The starting design was a 63-residue minibinder set against an NAD(P)-binding domain-containing protein from Aspergillaceae, which it met with its first helix, third helix and C-terminal tail.

The target sequence: MPRIPIPVILCGRTAAVGRPVSQLLLPDYEVIHFITSPESAHADLPVLLAGRDPQSATPNDIGTHNYSQPPRAVIFGRGFAPDFVQGLRKAYADRSTEPVAWVAGDPAKVPTGVPGPGYAEETVNSLKGVLAGWRGEVDDDVLLY

The starting binder: MKEKLLEALNILEAIIEEKPDEEMKEVYEEVKSEVEKGNLSEEEIKEYYEKIVKIFLKKGLYN

Here is the predicted structure of the unmutated complex.
Amino acid sequence: MPRIPIPVILCGRTAAVGRPVSQLLLPDYEVIHFITSPESAHADLPVLLAGRDPQSATPNDIGTHNYSQPPRAVIFGRGFAPDFVQGLRKAYADRSTEPVAWVAGDPAKVPTGVPGPGYAEETVNSLKGVLAGWRGEVDDDVLLY
Amino acid sequence: MKEKLLEALNILEAIIEEKPDEEMKEVYEEVKSEVEKGNLSEEEIKEYYEKIVKIFLKKGLYN
């Protein structure tokens, strides 16, 4: 009965916010790797997109570390500027053989409360909506939630 | 609204422990001190809550 979770990468600033988001993305999406800095994004994304274990020096326990299948999406929290996300997509999108969704926070959607459990629920609902509507094409722009 | 402010302080404290930042610490200590005095009006509670939200926005802490 349960679907096999779709592997994704989550990029966030803190475990305090990233952990609830990762938990709520299940069972639909499995966060295989959690990136917390621009430097780690540059180091890990090209390896991850190629379907390989990045062998990070300081792994966190938010990602499941299940690198058996390449990720189908790279999801960025609102802590990453959209221009930075676009730059990473331009640099690394061709490292995967399958299309990958690139997802960033919509700069027009400014949070009005603290990033607690309610924020995580709203965020996951928005993310699932964006990812469910994604057509799976290489030429898609960065998707906004 | 007092409950939301207390939740905000708890979240801010947890983030400071993970990624120490002097500006976040200053905001945390200021708001915590005022809450402990126990004299805040409802409007002051709202103002402090919004101050915490602004620091979360400034620091990009909405993953």

The binder's A8, I11, Y49, V53, F56 and L57 gathered around a target loop running from V110 to P115. Binder I15, E18 and K19 lay near target R13 to A16, while the tail placed Y62 between target R78 and that loop, and N63 against target V17. All structures and binding effects here were computed, and none was checked by experiment. Each design was made from the best one so far, the template, and compared with it.

The first design combined E18G and N63Q. Binder E18 had rested on target T14 and A15 and hydrogen-bonded to the backbone of A15 and A16, while N63 had touched target V17. The pair ranked worse, and the model could not place the binder reliably. Glycine removes side-chain bonds and loosens helices, but either replacement could have been responsible.

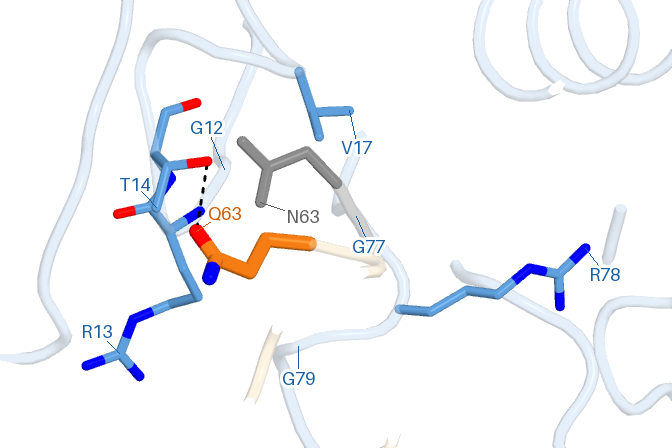
N63Q near target T14, V17 and R78, with the old side chain gray, the new one orange and target residues blue. Each close-up shows one of several predicted models, with close polar atoms joined by dashes; some don't hold up in repeat predictions, and the text doesn't count them.

Next came F56E with L61P. Binder F56 had lain against target V114 and P115, and L61 had only grazed target R13, T14, V17 and P115. Predicted affinity was lower, and no dependable binding position emerged. A charge against nonpolar residues or a proline constraining the tail might each explain that.

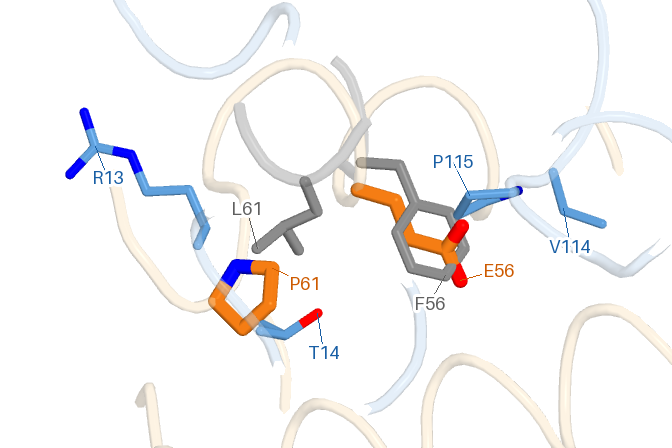
L61P and F56E laid onto the earlier pose, beside target R13, T14, V114 and P115.

L57A and Y62K were then tried together. Binder L57 had covered target V110 and P111. Y62 had touched target R78, P111, G113 to P115 and Y119, with hydrogen bonds to R78, G113 and Y119. This design ranked worse, and its placement was uncertain. Both replacements removed nonpolar surface, so the cost could not be assigned to one.

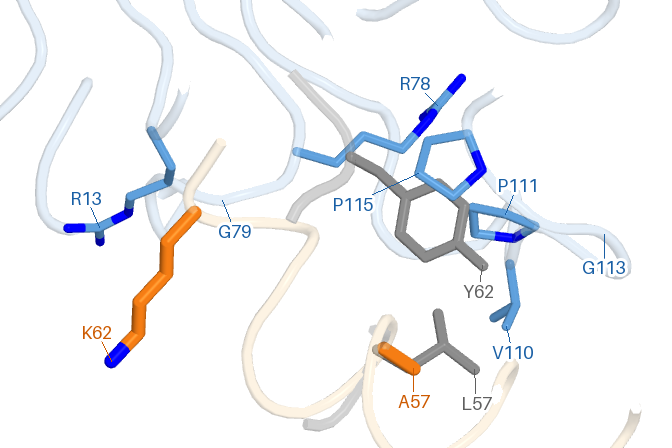
Y62K and L57A laid onto the earlier pose, near target R78, V110, P111 and G113.

V53F enlarged a third-helix residue that had reached only target G113. The modelled interaction got stronger, and this became the template. The ring spread across target P111, T112 and G113, although binder I11 loosened its hold on the loop and L57 left target V110. Glycine leaves its backbone exposed, which probably gave a flat ring somewhere to lie.

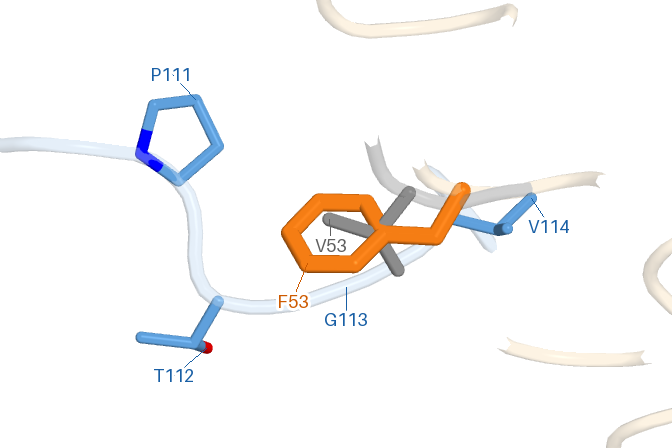
V53F beside target P111, T112, G113 and V114.

The next design paired A14P with K19I. Binder A14 had brushed target A16, and K19 had hydrogen-bonded to the backbone of target R13 and T36. The ranking hardly moved, so neither was kept. Proline still only brushed target A16, while isoleucine lay on target T14, and binder I11 and I15 gained contacts. The new packing may have offset the lost bonds.

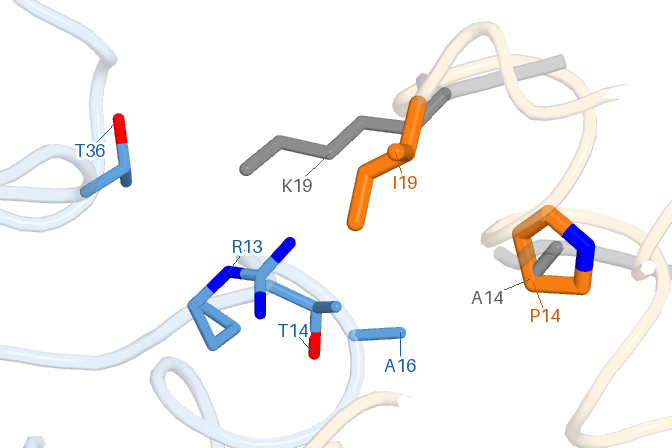
K19I and A14P near target R13, T14, A16 and T36.

K19I was also made alone, removing the same bonds to target R13 and T36. It was predicted to be harmless, and the template stayed. Isoleucine again met target T14, and the backbone of binder K59 bonded to target R13. The lysine's bonds appeared dispensable.

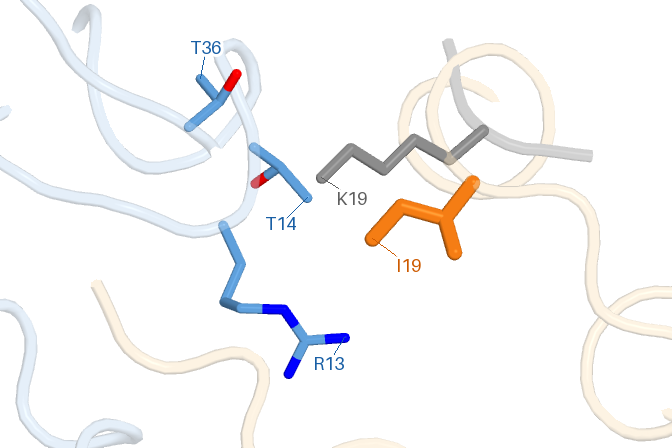
K19I beside target R13, T14 and T36.

I15L rearranged a first-helix side chain that had leaned on target T14. It ranked far worse, leaving the binder without a trustworthy placement. Leucine weighs the same as isoleucine but branches farther from the backbone, so shape may have mattered, though there were no contacts to confirm it.

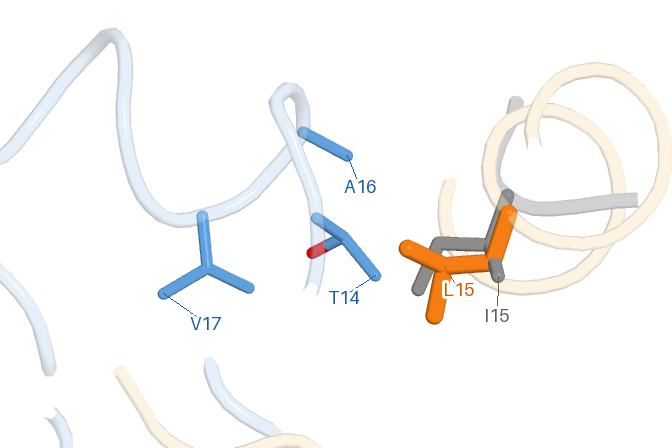
I15L near target T14, A16 and V17.

F56H exchanged the binder's ring on target V114 and P115 for a smaller, more polar one. The modelled interaction got weaker. Histidine kept both partners, but amid other shifts, binder I15 lost target T14 and K19 lost its hydrogen bonds. This nonpolar patch probably suited phenylalanine better.

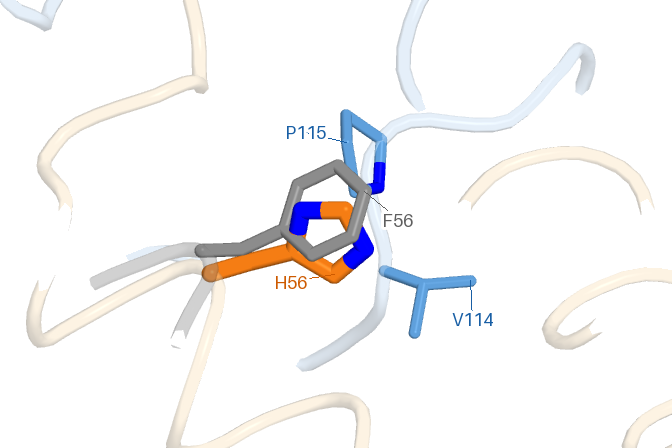
F56H against target V114 and P115.

I52L altered a third-helix residue that only skimmed target V114. Predicted affinity was essentially unchanged, and isoleucine stayed. Leucine skimmed the same valine, suggesting that so slight a contact was indifferent to branching.

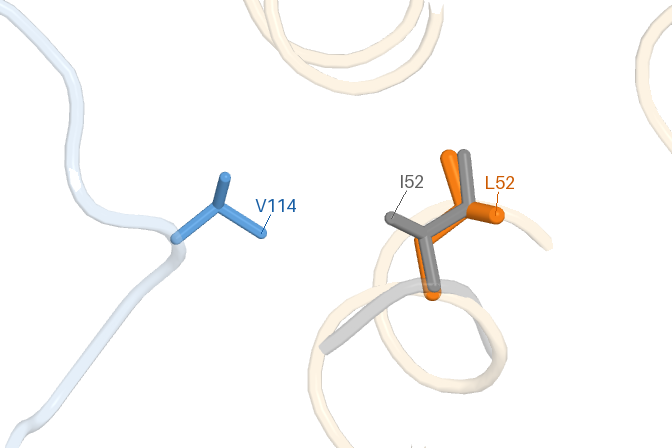
I52L beside target V114.

K2R changed a binder residue with no lasting target contact. The design ranked about level and was not kept. Arginine found no partner either, as might be expected when one positive charge replaces another away from the interface.

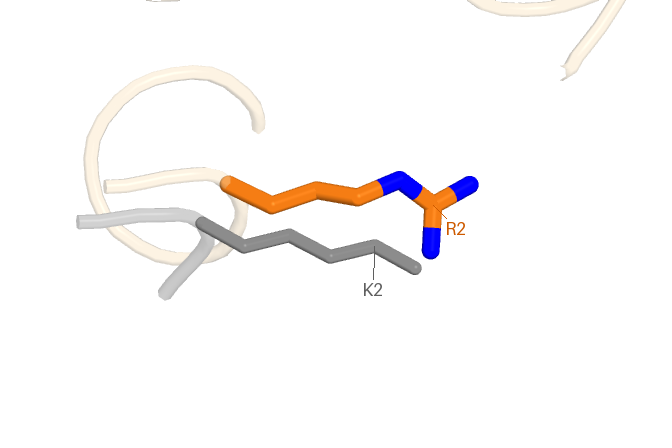
K2R, with no target residue close enough to be drawn.

I11L and I15V came as a pair in the first helix. Binder I11 by then only grazed target V114, P115 and G116, while I15 rested on target T14. Predicted affinity was higher, and both entered the template. L11 settled against target A16 and P115, whereas V15 lightly touched target T14, A16 and V17. Leucine may have fitted more closely while valine preserved isoleucine's branching near the backbone, but their contributions were not separated.

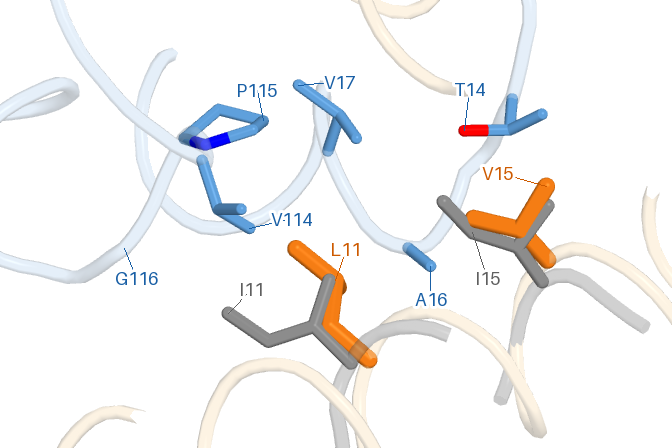
I11L and I15V among target T14, A16, V17, V114 and P115.

N63M replaced the binder's terminal residue, which in this template hovered near target V17, V21, G77 and their neighbors without engaging them firmly. The design ranked far better and became the template. Methionine packed against target L10, V21 and G77, and its backbone hydrogen-bonded to those of target T14 and G18. Binder E7 gained target P117, and E18 and L61 made new contacts with target T14, though some nearby contacts lapsed. A nonpolar side chain probably filled a hydrophobic pocket that asparagine had suited poorly.

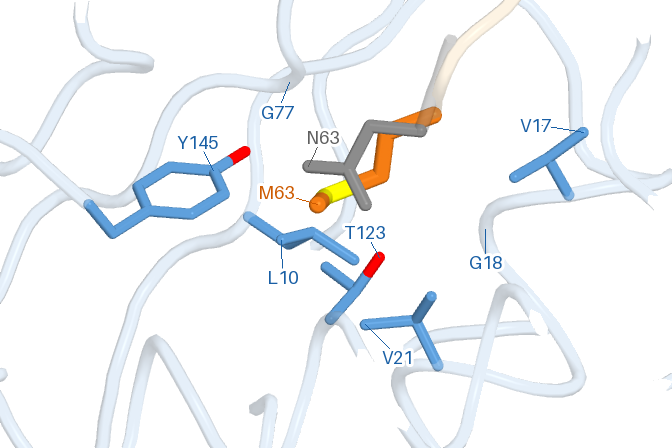
N63M among target L10, V17, G18, V21 and G77.

I16V was then combined with M63I. Binder I16 had no regular partner, while M63 occupied the pocket at target L10, V21 and G77. The modelled interaction stayed about as strong, and the template was retained. V16 remained out of contact. I63 kept the pocket contacts, added target V17, and turned its backbone bonds to target Y119 and Y145. The pocket seemed to accept more than one hydrophobic shape.

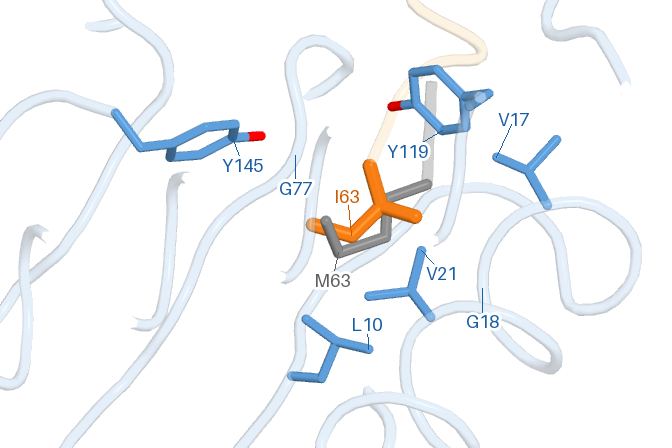
M63I among target L10, V17, V21, G77, Y119 and Y145.

K19I returned on this newer template, where binder K19 no longer held any steady contact. Again it was predicted to be harmless and was not adopted. Isoleucine reached target T14 as before, a contact that apparently added little.

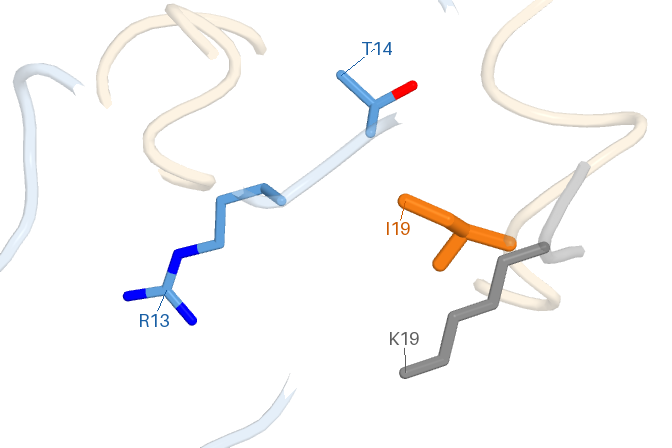
K19I near target R13 and T14.

E7Q removed the charge from a binder residue lying on target P117. The ranking was much the same, so glutamate stayed. Glutamine kept the contact, which presumably depended on side-chain length more than charge.

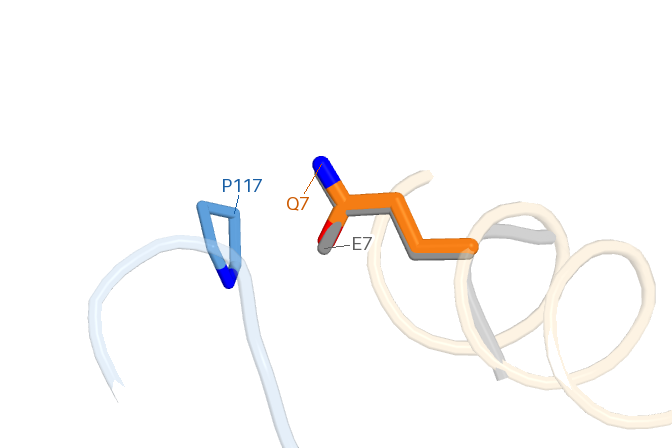
E7Q beside target P117.

Y49F took the hydroxyl from a binder tyrosine that both touched target V114 and hydrogen-bonded to its backbone. Predicted affinity was lower. Phenylalanine lay against target G113 and V114 but could not make the bond, which was the likely cause of the drop.

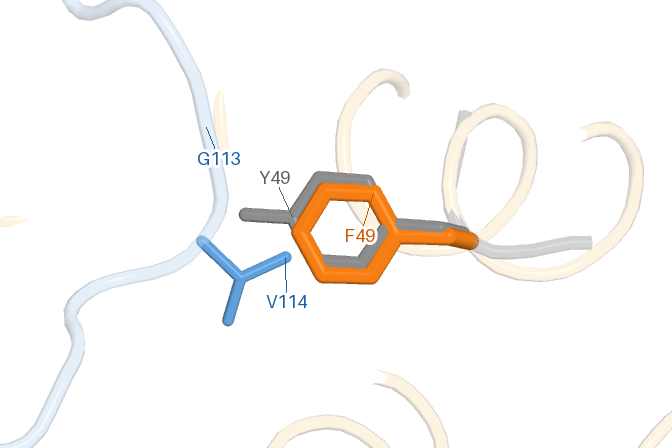
Y49F beside target G113 and V114.

Y62P changed the tail residue that touched target R78, P111, P115 and Y119 and hydrogen-bonded to G113 and Y119. The modelled interaction got much weaker, and the binder shifted. Proline touched target T14 and P115, with a backbone bond to T14, while binder F53 slid from target P111 to V114. The small, rigid residue probably could not bridge the surfaces that tyrosine had joined.

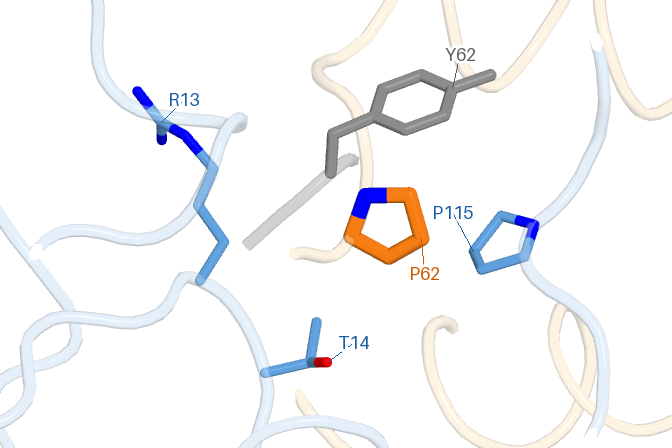
Y62P near target R13, T14 and P115, with the old binder laid onto the new pose.

F56E was tried by itself, replacing the binder's ring on target V114 and P115. It was predicted to be very harmful, and the model found no convincing way to dock the binder. Together with the histidine result, this suggested that the patch disfavored polarity, and a negative charge especially.

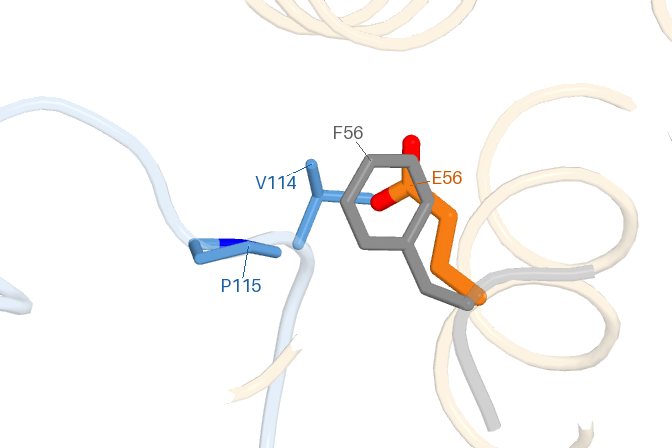
F56E beside target V114 and P115.

E18L put a nonpolar side chain where binder E18 had touched and hydrogen-bonded to target T14 and A15. It ranked worse. Leucine rested on target A15 and A16 without those bonds. Glutamate had probably suited the exposed backbone NH groups at the start of this target helix, which leucine's side chain could not satisfy.

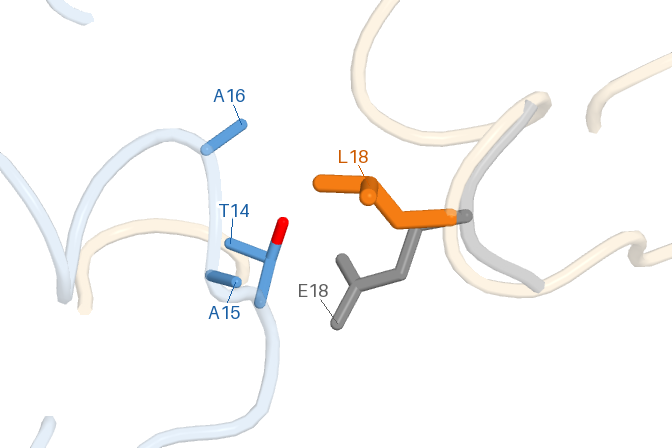
E18L near target T14, A15 and A16.

The best design overall was therefore the one carrying V53F, I11L, I15V and N63M. It ranked far better than the start, and its interface was predicted with confidence.

Its sequence: MKEKLLEALNLLEAVIEEKPDEEMKEVYEEVKSEVEKGNLSEEEIKEYYEKIFKIFLKKGLYM

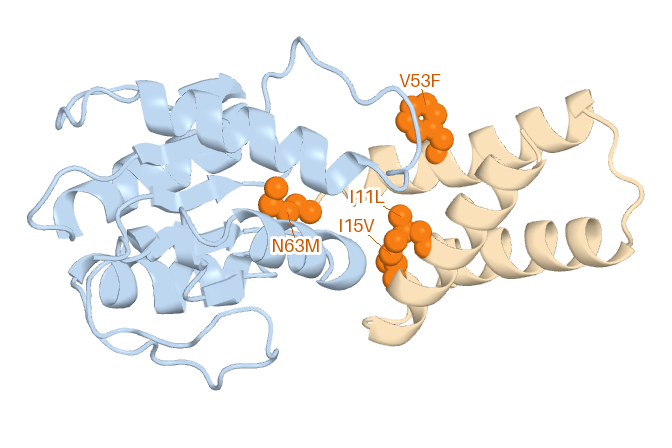
The whole final complex, with the target pale blue, the binder pale orange and the side chains that differ from the start as orange spheres.

For this target, the predictions favored a hydrophobic residue at binder position 63, methionine or probably isoleucine, in the pocket at target L10, V21 and G77. They also favored aromatic cover for the target loop from P111 to P115: binder F53 over P111 to G113, F56 on V114 and P115, and Y62 bridging toward target R78 and Y119. Polar groups were preferred where they met target backbone, with the hydroxyl of binder Y49 at V114 and the carboxylate of binder E18 at the helix beginning with A15. Binder L11 and V15 were favored as a pair, while positions 2, 7, 19 and 52 tolerated the replacements tried.

The models argued against polar or charged residues at binder position 56, proline at 62, leucine at 15, and giving up the side-chain hydrogen bonds at 18 and 49.